# Side-chain replacements in an antibody Fv against a mycoplasmal monooxygenase

A glutamate on a helix of the antibiotic biosynthesis monooxygenase from Mycoplasma anserisalpingitidis marks the site examined here. Several heavy-chain loops of the starting antibody Fv converge on it, amid a largely charged, helical surface.

Target sequence: MELTFIIHYTGKNGDALKFAKEMTESGIVGRIRSKEGNLQYQYYESYDDKETIILIDRWKNQEALDLHHDSTELEEILKLRKKYNLSLKADKYIPDNQTITTKDQKFINV

Starting Fv: VH: QVQLKQSGPGLVQPSQSLSITCTVSGFSLSDNIIHWVRQSPGKGLEWLGVILSTGSKPYNTPFTSRLSINKDNSKSQVFFKMNSLQSNDTAIYYCARSEAGEYPYIDYWGQGTLVTVSA VL: DILLTQSPVILSVSPGERVSFSCRASQSVYNFLHWYQQRTNGSPRLLIKYASQRVDGIPSRFSGSGSGTDFTLSINSVESEDIADYYCQQEYPRPYTFGAGTKLELK

Folding the sequences together gives this model.
């Protein structure tokens, strides 16, 4: 079953953005995206809070995510989170395989 | 039009410090990272360290005690300093660029600075 | 540190011949391996990034292949301007490391 995490990283003095840049420029993001079972690993800036960076982190199943959590990349992530002293809020989602309601479909198709 | 120009060659006495300025053009240091690599007959190409667009500076472990990399984004300059040089530090020193992105790679190199540490 | 072993040390060829350069990593670097050319008195020049991606402006006679621990750079018809040293470089974990190089020379 596919897993999606939406992770909010919040820091001070632009540290969340610096964290995302260092994750990217160190090649850690590219290595994560190259892992079997990574479907998405993507940062977004929060329009409403300039100190927050949002990560969308998607995996094909729990096994793929568990392998990632045992990896060198996870250790590098944790080191950088500590370096930038970020607070973190993570929400987990699974796909809704239900058909989109007619009501919702109307808004999507506009 | 991407260019990295390095300050000229140097003869360095043992125990002295090496300083090289890398002046870049055709790109911004706020969006790019600069590596330092040296090349010697005995050890070939050695990665020394990098300064990231954020100013973070991961160094290769053997050099951490004597290496200092700094930059001035507004002047488009990166400054390399290495202390306590010995004869085995004789090499050509390069600055080299990687774009800041999720799939980094070193694409453009400076012309090199020959550094000779006298015996 | 990841050791990159290049072989052979020297390749001697005639113009028009096909050549291959070998690079073997001491552990998997996935596809995070790049190839550089260095002519006499020149700086390294990037040829191939990420094992197989030819950089813009590099002649199509250059190609790269492999993943994990075994990588190959190929020139399908050597020209005199290809006389140089060739290096592989890995960018998986720090420190980044280079092979010792393979010299391509005319016979």
């Amino acid at each position: 079953m596919e897993l999606t995490f939406i992770i909010h990283y919040t820091g001070k003095n632009g540290d969340a953005l610096k964290f995302a840049k260092e994750m990217t420029e160190s090649g850690i993001v590219g290595r994560i995206r190259s892992k079997e079972g990574n479907l998405q690993y993507q940062y977004y800036e929060s329009y409403d809070d300039k100190e927050t960076i949002i990560l969308i982190d998607r995996w094909k199943n729990q096994e793929a995510l568990d392998l990632h959590h045992d990896s060198t990349e996870l250790e590098e992530i944790l080191k950088l989170r500590k370096k930038y002293n970020l607070s973190l809020k993570a929400d987990k989602y699974i796909p809704d395989n239900q058909t989109i309601t007619t009501k919702d479909q109307k808004f999507i198709n506009v | 039009q991407v260019q990295l120009k390095q300050s000229g060659p140097g003869l360095v006495q043992p125990s002295q410090s090496l300083s090289i300025t890398c002046t870049v053009s055709g790109f911004s240091l706020s969006d790019n990272i600069i590596h330092w690599v040296r090349q010697s007959p005995g050890k070939g190409l050695e990665w020394l360290g990098v300064i990231l667009s954020t100013g973070s500076k991961p160094y290769n472990t053997p050099f951490t005690s004597r290496l200092s990399i700094n930059k001035d984004n507004s002047k488009s300059q990166v400054f390399f300093k290495m202390n306590s040089l010995q004869s085995n530090d004789t090499a050509i020193y390069y600055c080299a660029r990687s774009e800041a992105g999720e799939y980094p790679y070193i694409d453009y190199w400076g012309q090199g600075t020959l550094v000779t540490v006298s015996a | 540190d990841i050791l990159l072993t290049q072989s052979p040390v020297i390749l001697s060829v005639s113009p028009g011949e096909r050549v291959s350069f070998s690079c073997r990593a001491s552990q998997s670097v996935y596809n995070f391996l790049h190839w550089y050319q260095q002519r006499t008195n020149g700086s390294p020049r990037l040829l191939i990034k990420y094992a197989s991606q030819r950089v813009d402006g590099i002649p199509s006679r250059f190609s790269g292949s492999g993943s994990g621990t075994d990588f190959t750079l190929s020139i399908n018809s050597v020209e005199s301007e290809d006389i140089a040293d060739y290096y592989c470089q890995q960018e998986y974990p720090r420190p980044y490391t280079f092979g010792a190089g393979t010299k391509l020379e005319l016979k």

That glutamate is E25. Target residues carry no prefix, whereas H: and L: denote the binder's heavy and light chains, each numbered sequentially. All structures and effects are computational predictions, and none has been confirmed by experiment. Each mutant is built on, and compared with, the best design so far, termed the incumbent.

## H:I33V/H:G101Y

H:I33 in CDR-H1 rests against E25, while H:G101 in CDR-H3 only grazes T24 and E25. The predicted affinity class for H:I33V/H:G101Y is severely compromised. The complex cannot be modelled reliably, and the starting design stays. Either the shortened isoleucine or the bulk added at the glycine could be responsible.

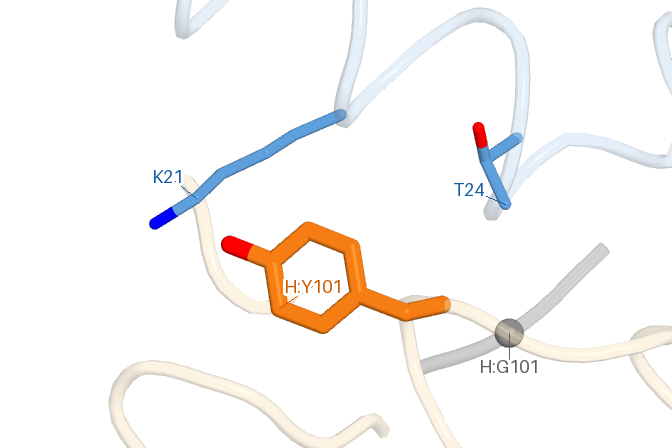
H:G101Y near K21 and T24, with the old side chain gray, the new one orange and target residues blue. In every panel, a dashed line is a polar contact in that particular model; the description keeps to bonds found in a majority of the models.

## H:P104M

The CDR-H3 proline H:P104 lies against G27. H:P104M is predicted to weaken binding to the target greatly. No dependable placement emerges, so proline is kept. Its compact ring may both brace the loop and fit a close approach to glycine better than flexible methionine does.

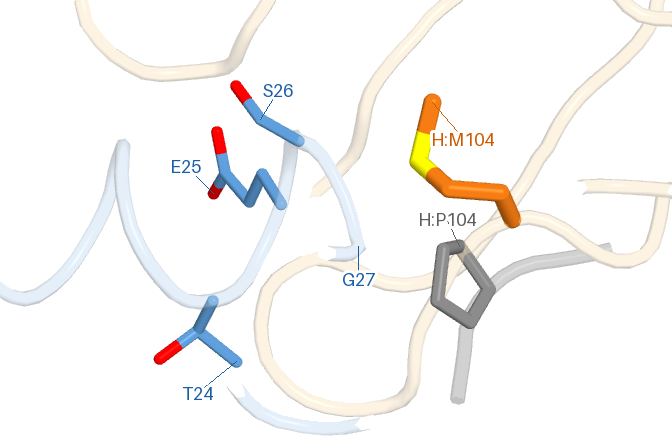
H:P104M near T24, E25, S26 and G27.

## H:L52N

H:L52 in CDR-H2 leans on E22. With H:L52N, modelled binding weakens sharply. The binding mode becomes uncertain, and leucine remains. Although glutamate ends in a charge, its stem is hydrocarbon, which leucine plausibly covers better than a polar amide can.

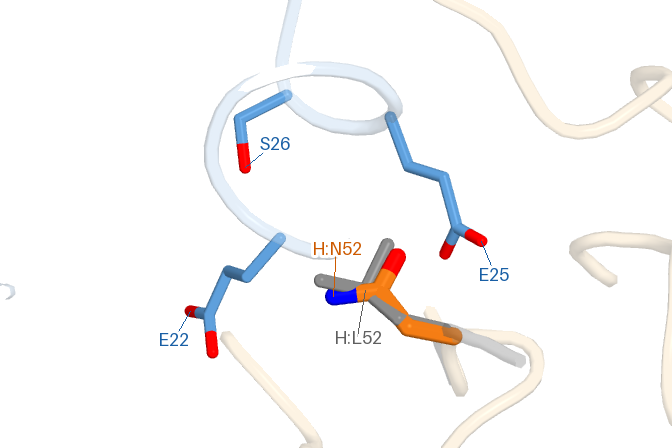
H:L52N laid onto the earlier design's pose, near E22, E25 and S26.

## H:E102H

H:E102 in CDR-H3 forms a salt bridge with R33, contacts V29 and R33, and shares a backbone hydrogen bond with G30. The computed affinity class for H:E102H is heavily compromised. The mutant has no reliable geometry and is discarded. Histidine lacks the negative charge that complements R33, a likely cause.

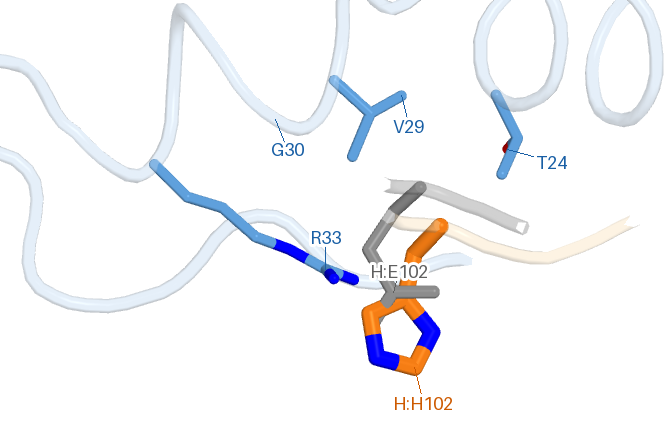
H:E102H near T24, V29, G30 and R33.

## H:I33R

Here the isoleucine beside E25 alone is replaced, by arginine. H:I33R is expected to weaken binding to the target drastically. No trustworthy complex results, and isoleucine stays. Opposite charges could in principle pair, but arginine may be too long for this space.

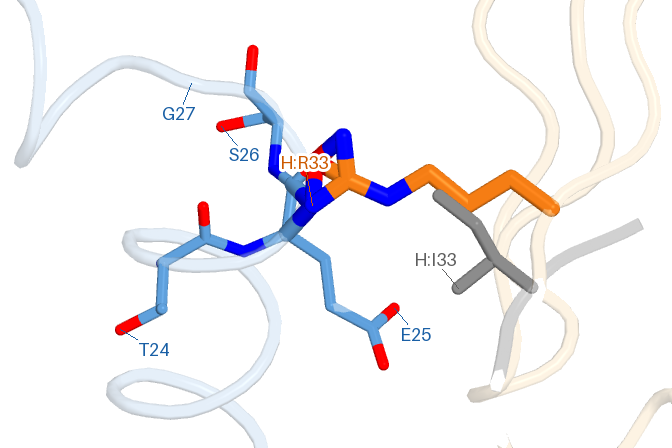
H:I33R near T24, E25, S26 and G27.

## H:Y103K

The CDR-H3 tyrosine H:Y103 sits against G30. With H:Y103K, predicted binding weakens severely. The Fv's position is unresolved, and the replacement is dropped. Lysine probably covers the glycine surface less well than a flat ring, and it brings positive charge near R33.

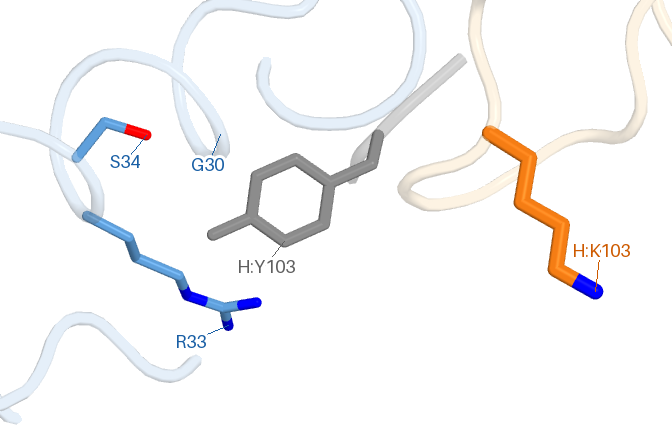
H:Y103K near G30, R33 and S34.

## H:I33Y

Tyrosine now replaces the isoleucine that contacts E25. The modelled affinity class for H:I33Y is badly compromised. No credible arrangement is found, leaving the incumbent in place. Together with arginine, this suggests little room for large side chains here.

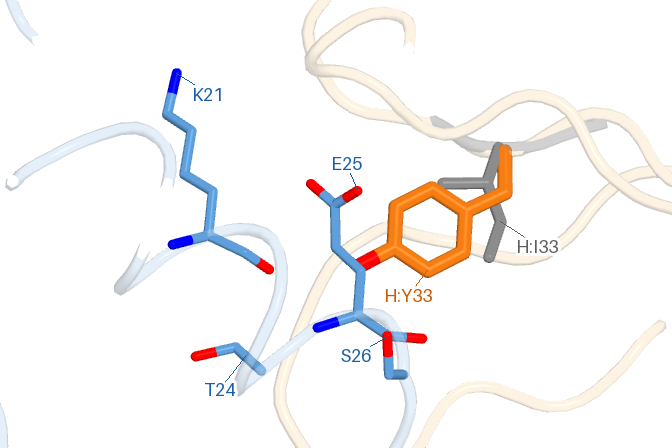
H:I33Y laid onto the earlier design's pose, near K21, T24, E25 and S26.

## H:S53T

H:S53 in CDR-H2 hydrogen-bonds to E25 through both backbone and side chain. H:S53T is predicted to strengthen binding to the target, and the mutant becomes the incumbent. Threonine preserves those bonds and also presses against E25, while L:F32 gains contact with G30 and S34. The added methyl group seems to tighten the fit without sacrificing the hydroxyl.

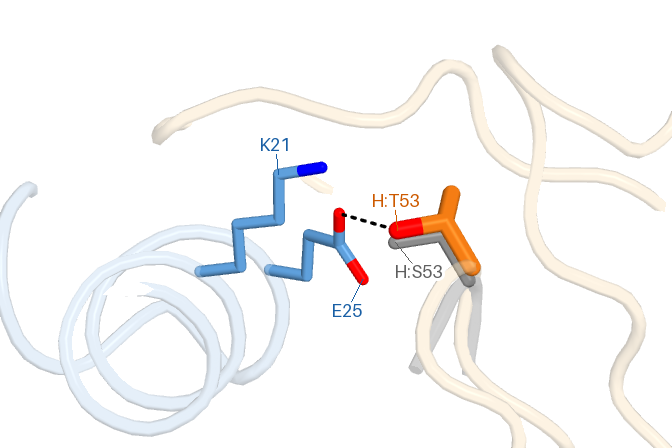
H:S53T near K21 and E25.

## H:P58Y/L:R94Y

H:P58 in CDR-H2 scarcely reaches E22, and L:R94 in CDR-L3 only brushes S26 in the incumbent. With H:P58Y/L:R94Y, computed binding improves, and both replacements are carried forward. H:Y58 hydrogen-bonds to E22 and lies against E22 and S26, while L:Y94 also settles on S26.

Elsewhere, H:L52 gains contact with E25, H:S56 hydrogen-bonds to Y84, and L:Y92 loses its packing against E73. The rings appear to fill underused space, although their contributions cannot be separated.

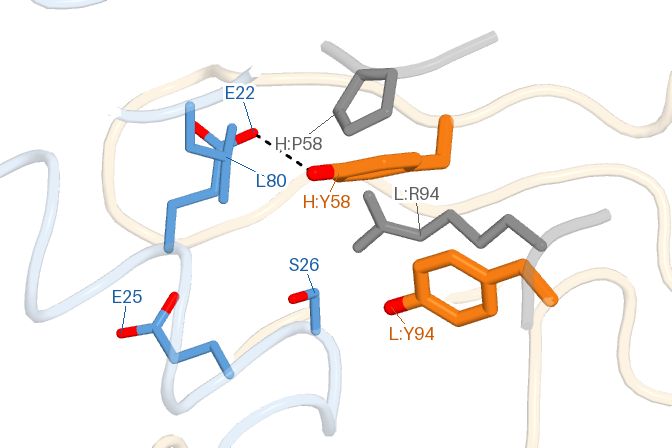
H:P58Y/L:R94Y near E22, E25, S26 and L80.

## L:Y30S

L:Y30 in CDR-L1 has no persistent contact with the target. The predicted affinity class for L:Y30S is essentially unaltered. Serine only skims S34, so neither residue seems to contribute much in this background. The incumbent keeps its tyrosine.

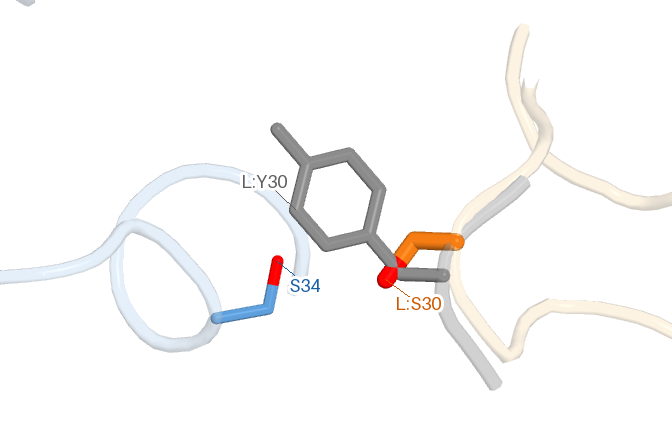
L:Y30S near S34.

## L:P93Y

L:P93 in CDR-L3 makes only marginal contact with R31. L:P93Y is expected to strengthen binding to the target, giving a new incumbent. Tyrosine lies against R31, and L:Y30 takes over the contact with S34 from L:F32. Fuller engagement of the arginine may explain the gain, as may freeing the loop from proline's constraint.

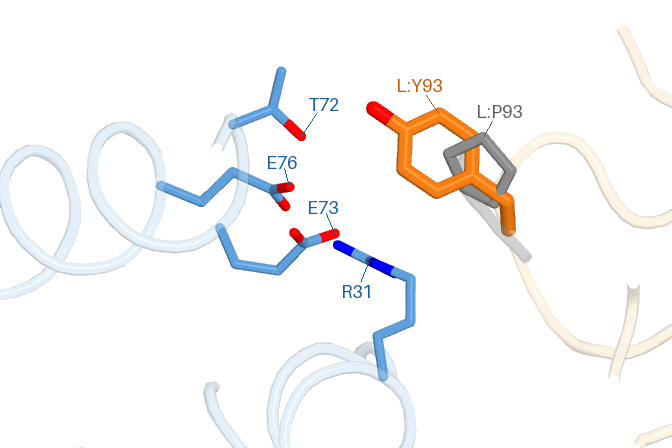
L:P93Y near R31, T72, E73 and E76.

## L:Y96Q

L:Y96 in CDR-L3 touches S26 only lightly. With L:Y96Q, modelled binding weakens greatly, and the incumbent stands. Glutamine makes no lasting target contact, while L:Y93 loses R31 and L:Y94 loses S26. The ring at L:96 therefore probably supports the loop that presents its neighbours.

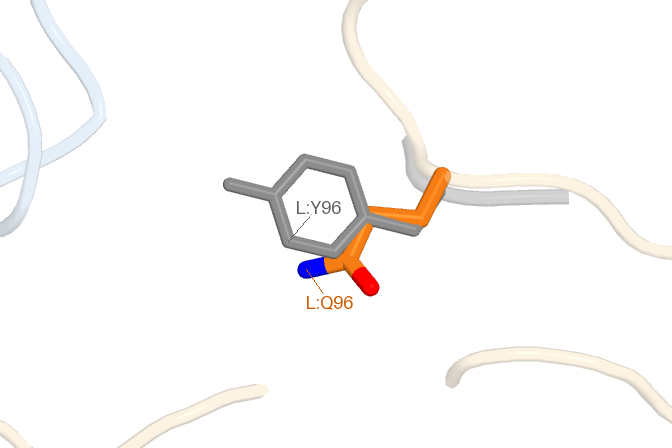
L:Y96Q with the old binder laid onto the new pose, and no target residue close enough to be drawn.

## H:S56R

H:S56 in CDR-H2 hydrogen-bonds to E22 and K83. The computed affinity class for H:S56R is severely compromised. The complex is left undefined, so serine is retained. A small hydroxyl can serve both acid and base, whereas arginine may crowd them and repel K83.

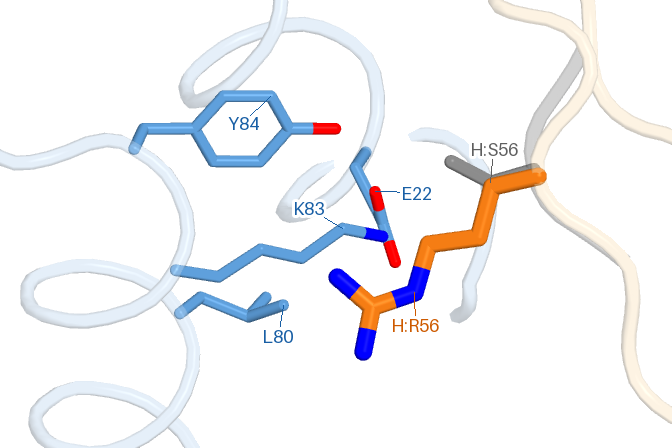
H:S56R laid onto the earlier design's pose, near E22, L80, K83 and Y84.

## H:Y58D/L:F32Y

H:Y58 hydrogen-bonds to E22 and covers E22 and S26, while L:F32 in CDR-L1 rests on G30. H:Y58D/L:F32Y is predicted to weaken binding to the target sharply. No convincing orientation emerges, and neither replacement is kept. Aspartate might repel E22, or the added hydroxyl might crowd G30, but the pair does not distinguish these possibilities.

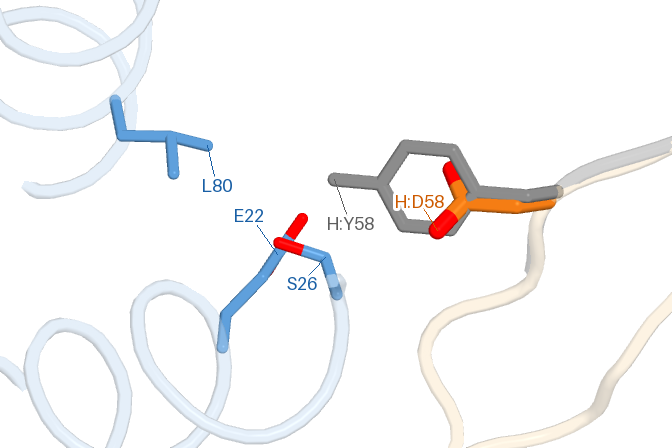
H:Y58D laid onto the earlier design's pose, near E22, S26 and L80.

## H:T54S

H:T54 in CDR-H2 nestles against K18 and K21. With H:T54S, expected binding weakens, though less drastically than in the preceding mutant. Serine gives up the lysine contacts and merely grazes E22 and Y84. Threonine stays, its methyl group presumably suiting the lysines' hydrocarbon stems.

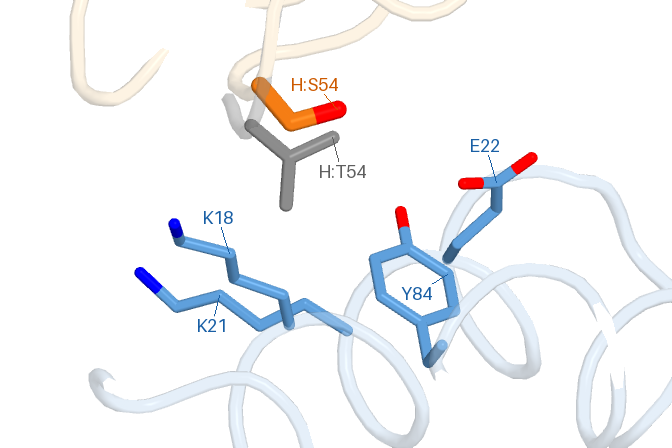
H:T54S near K18, K21, E22 and Y84.

## L:Y93D

L:Y93 lies alongside R31. The modelled affinity class for L:Y93D is about unaltered, and tyrosine remains in the incumbent. Aspartate maintains contact with R31 and adds a salt bridge. Charge pairing may offset the lost ring, or the position may chiefly benefit from not being proline.

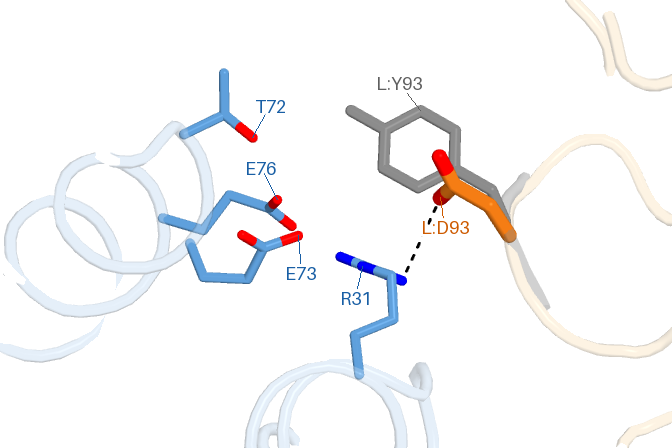
L:Y93D near R31, T72, E73 and E76.

## H:T53I

H:T53 both hydrogen-bonds to E25 and presses against it. H:T53I is computed to weaken binding to the target greatly. No reliable complex is obtained, and threonine is kept. Isoleucine is similarly branched but larger, and it lacks the hydroxyl that serine and threonine share, probably leaving E25 short of a polar partner.

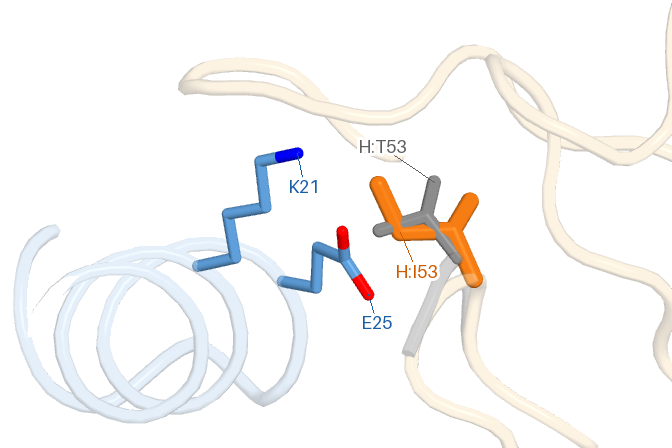
H:T53I near K21 and E25.

## H:I33Y in the current incumbent

H:I33, still against E25, is again replaced by tyrosine. With H:I33Y, predicted binding weakens severely in this background too. The Fv again lacks a dependable placement, and isoleucine stays. Gains elsewhere apparently cannot compensate for a poor fit here.

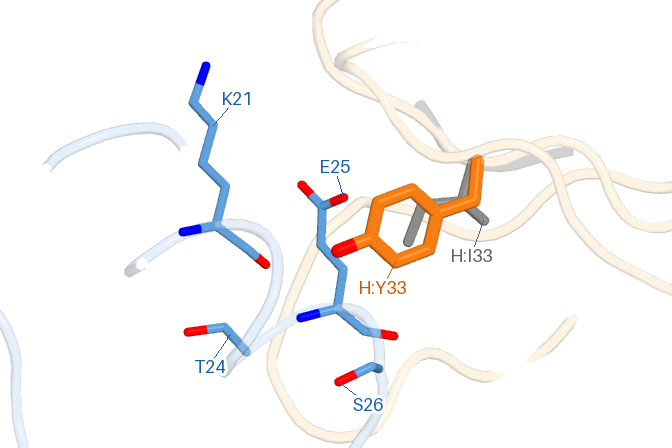
H:I33Y laid onto the earlier design's pose, near K21, T24, E25 and S26.

## The resulting design

The best design overall carries H:S53T/H:P58Y/L:P93Y/L:R94Y. Its interface is modelled with confidence, and its predicted binding is far better than that of the starting Fv.

Final Fv: VH: QVQLKQSGPGLVQPSQSLSITCTVSGFSLSDNIIHWVRQSPGKGLEWLGVILTTGSKYYNTPFTSRLSINKDNSKSQVFFKMNSLQSNDTAIYYCARSEAGEYPYIDYWGQGTLVTVSA VL: DILLTQSPVILSVSPGERVSFSCRASQSVYNFLHWYQQRTNGSPRLLIKYASQRVDGIPSRFSGSGSGTDFTLSINSVESEDIADYYCQQEYYYPYTFGAGTKLELK

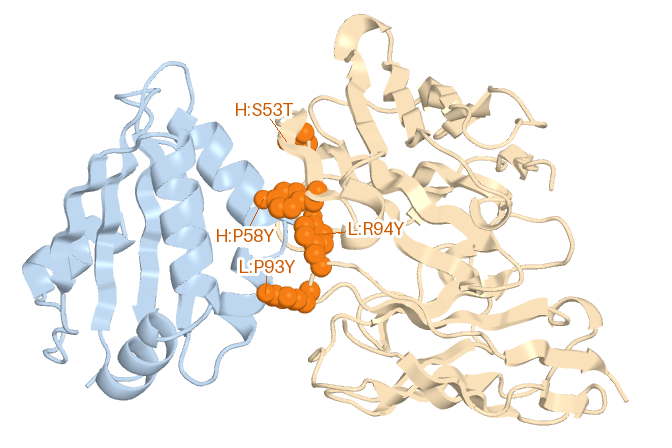
The whole final complex, with the target pale blue, the binder pale orange and side chains that differ from the start as orange spheres.

## What the target asks of a binder

Around E25, the predictions favor a close fit. H:I33, H:L52 and H:A100 supply nonpolar contact, while threonine at H:53 combines a hydroxyl with a little bulk. Nearby, they favor threonine at H:54 against K18 and K21, and serine at H:56 between E22 and K83. Tyrosines at H:58 and L:94, favored as a pair, cover E22 and S26.

At the arginines, the preferred designs keep an acid at H:102 for R33 and tyrosine at H:103, which hydrogen-bonds to R33 in the final model. R31 is held by L:Y92 and by either tyrosine or aspartate at L:93. H:P104 and L:Y96 appear to matter as loop supports, despite making little direct contact in that model.

The predictions disfavor large residues at H:33, a polar amide at H:52, loss of the hydroxyl at H:53 or the methyl at H:54, and loss of the charge at H:102. They also disfavor long basic side chains at H:56 and H:103. On this charged surface, shape and well-placed hydroxyl groups appear to count at least as much as opposite charge.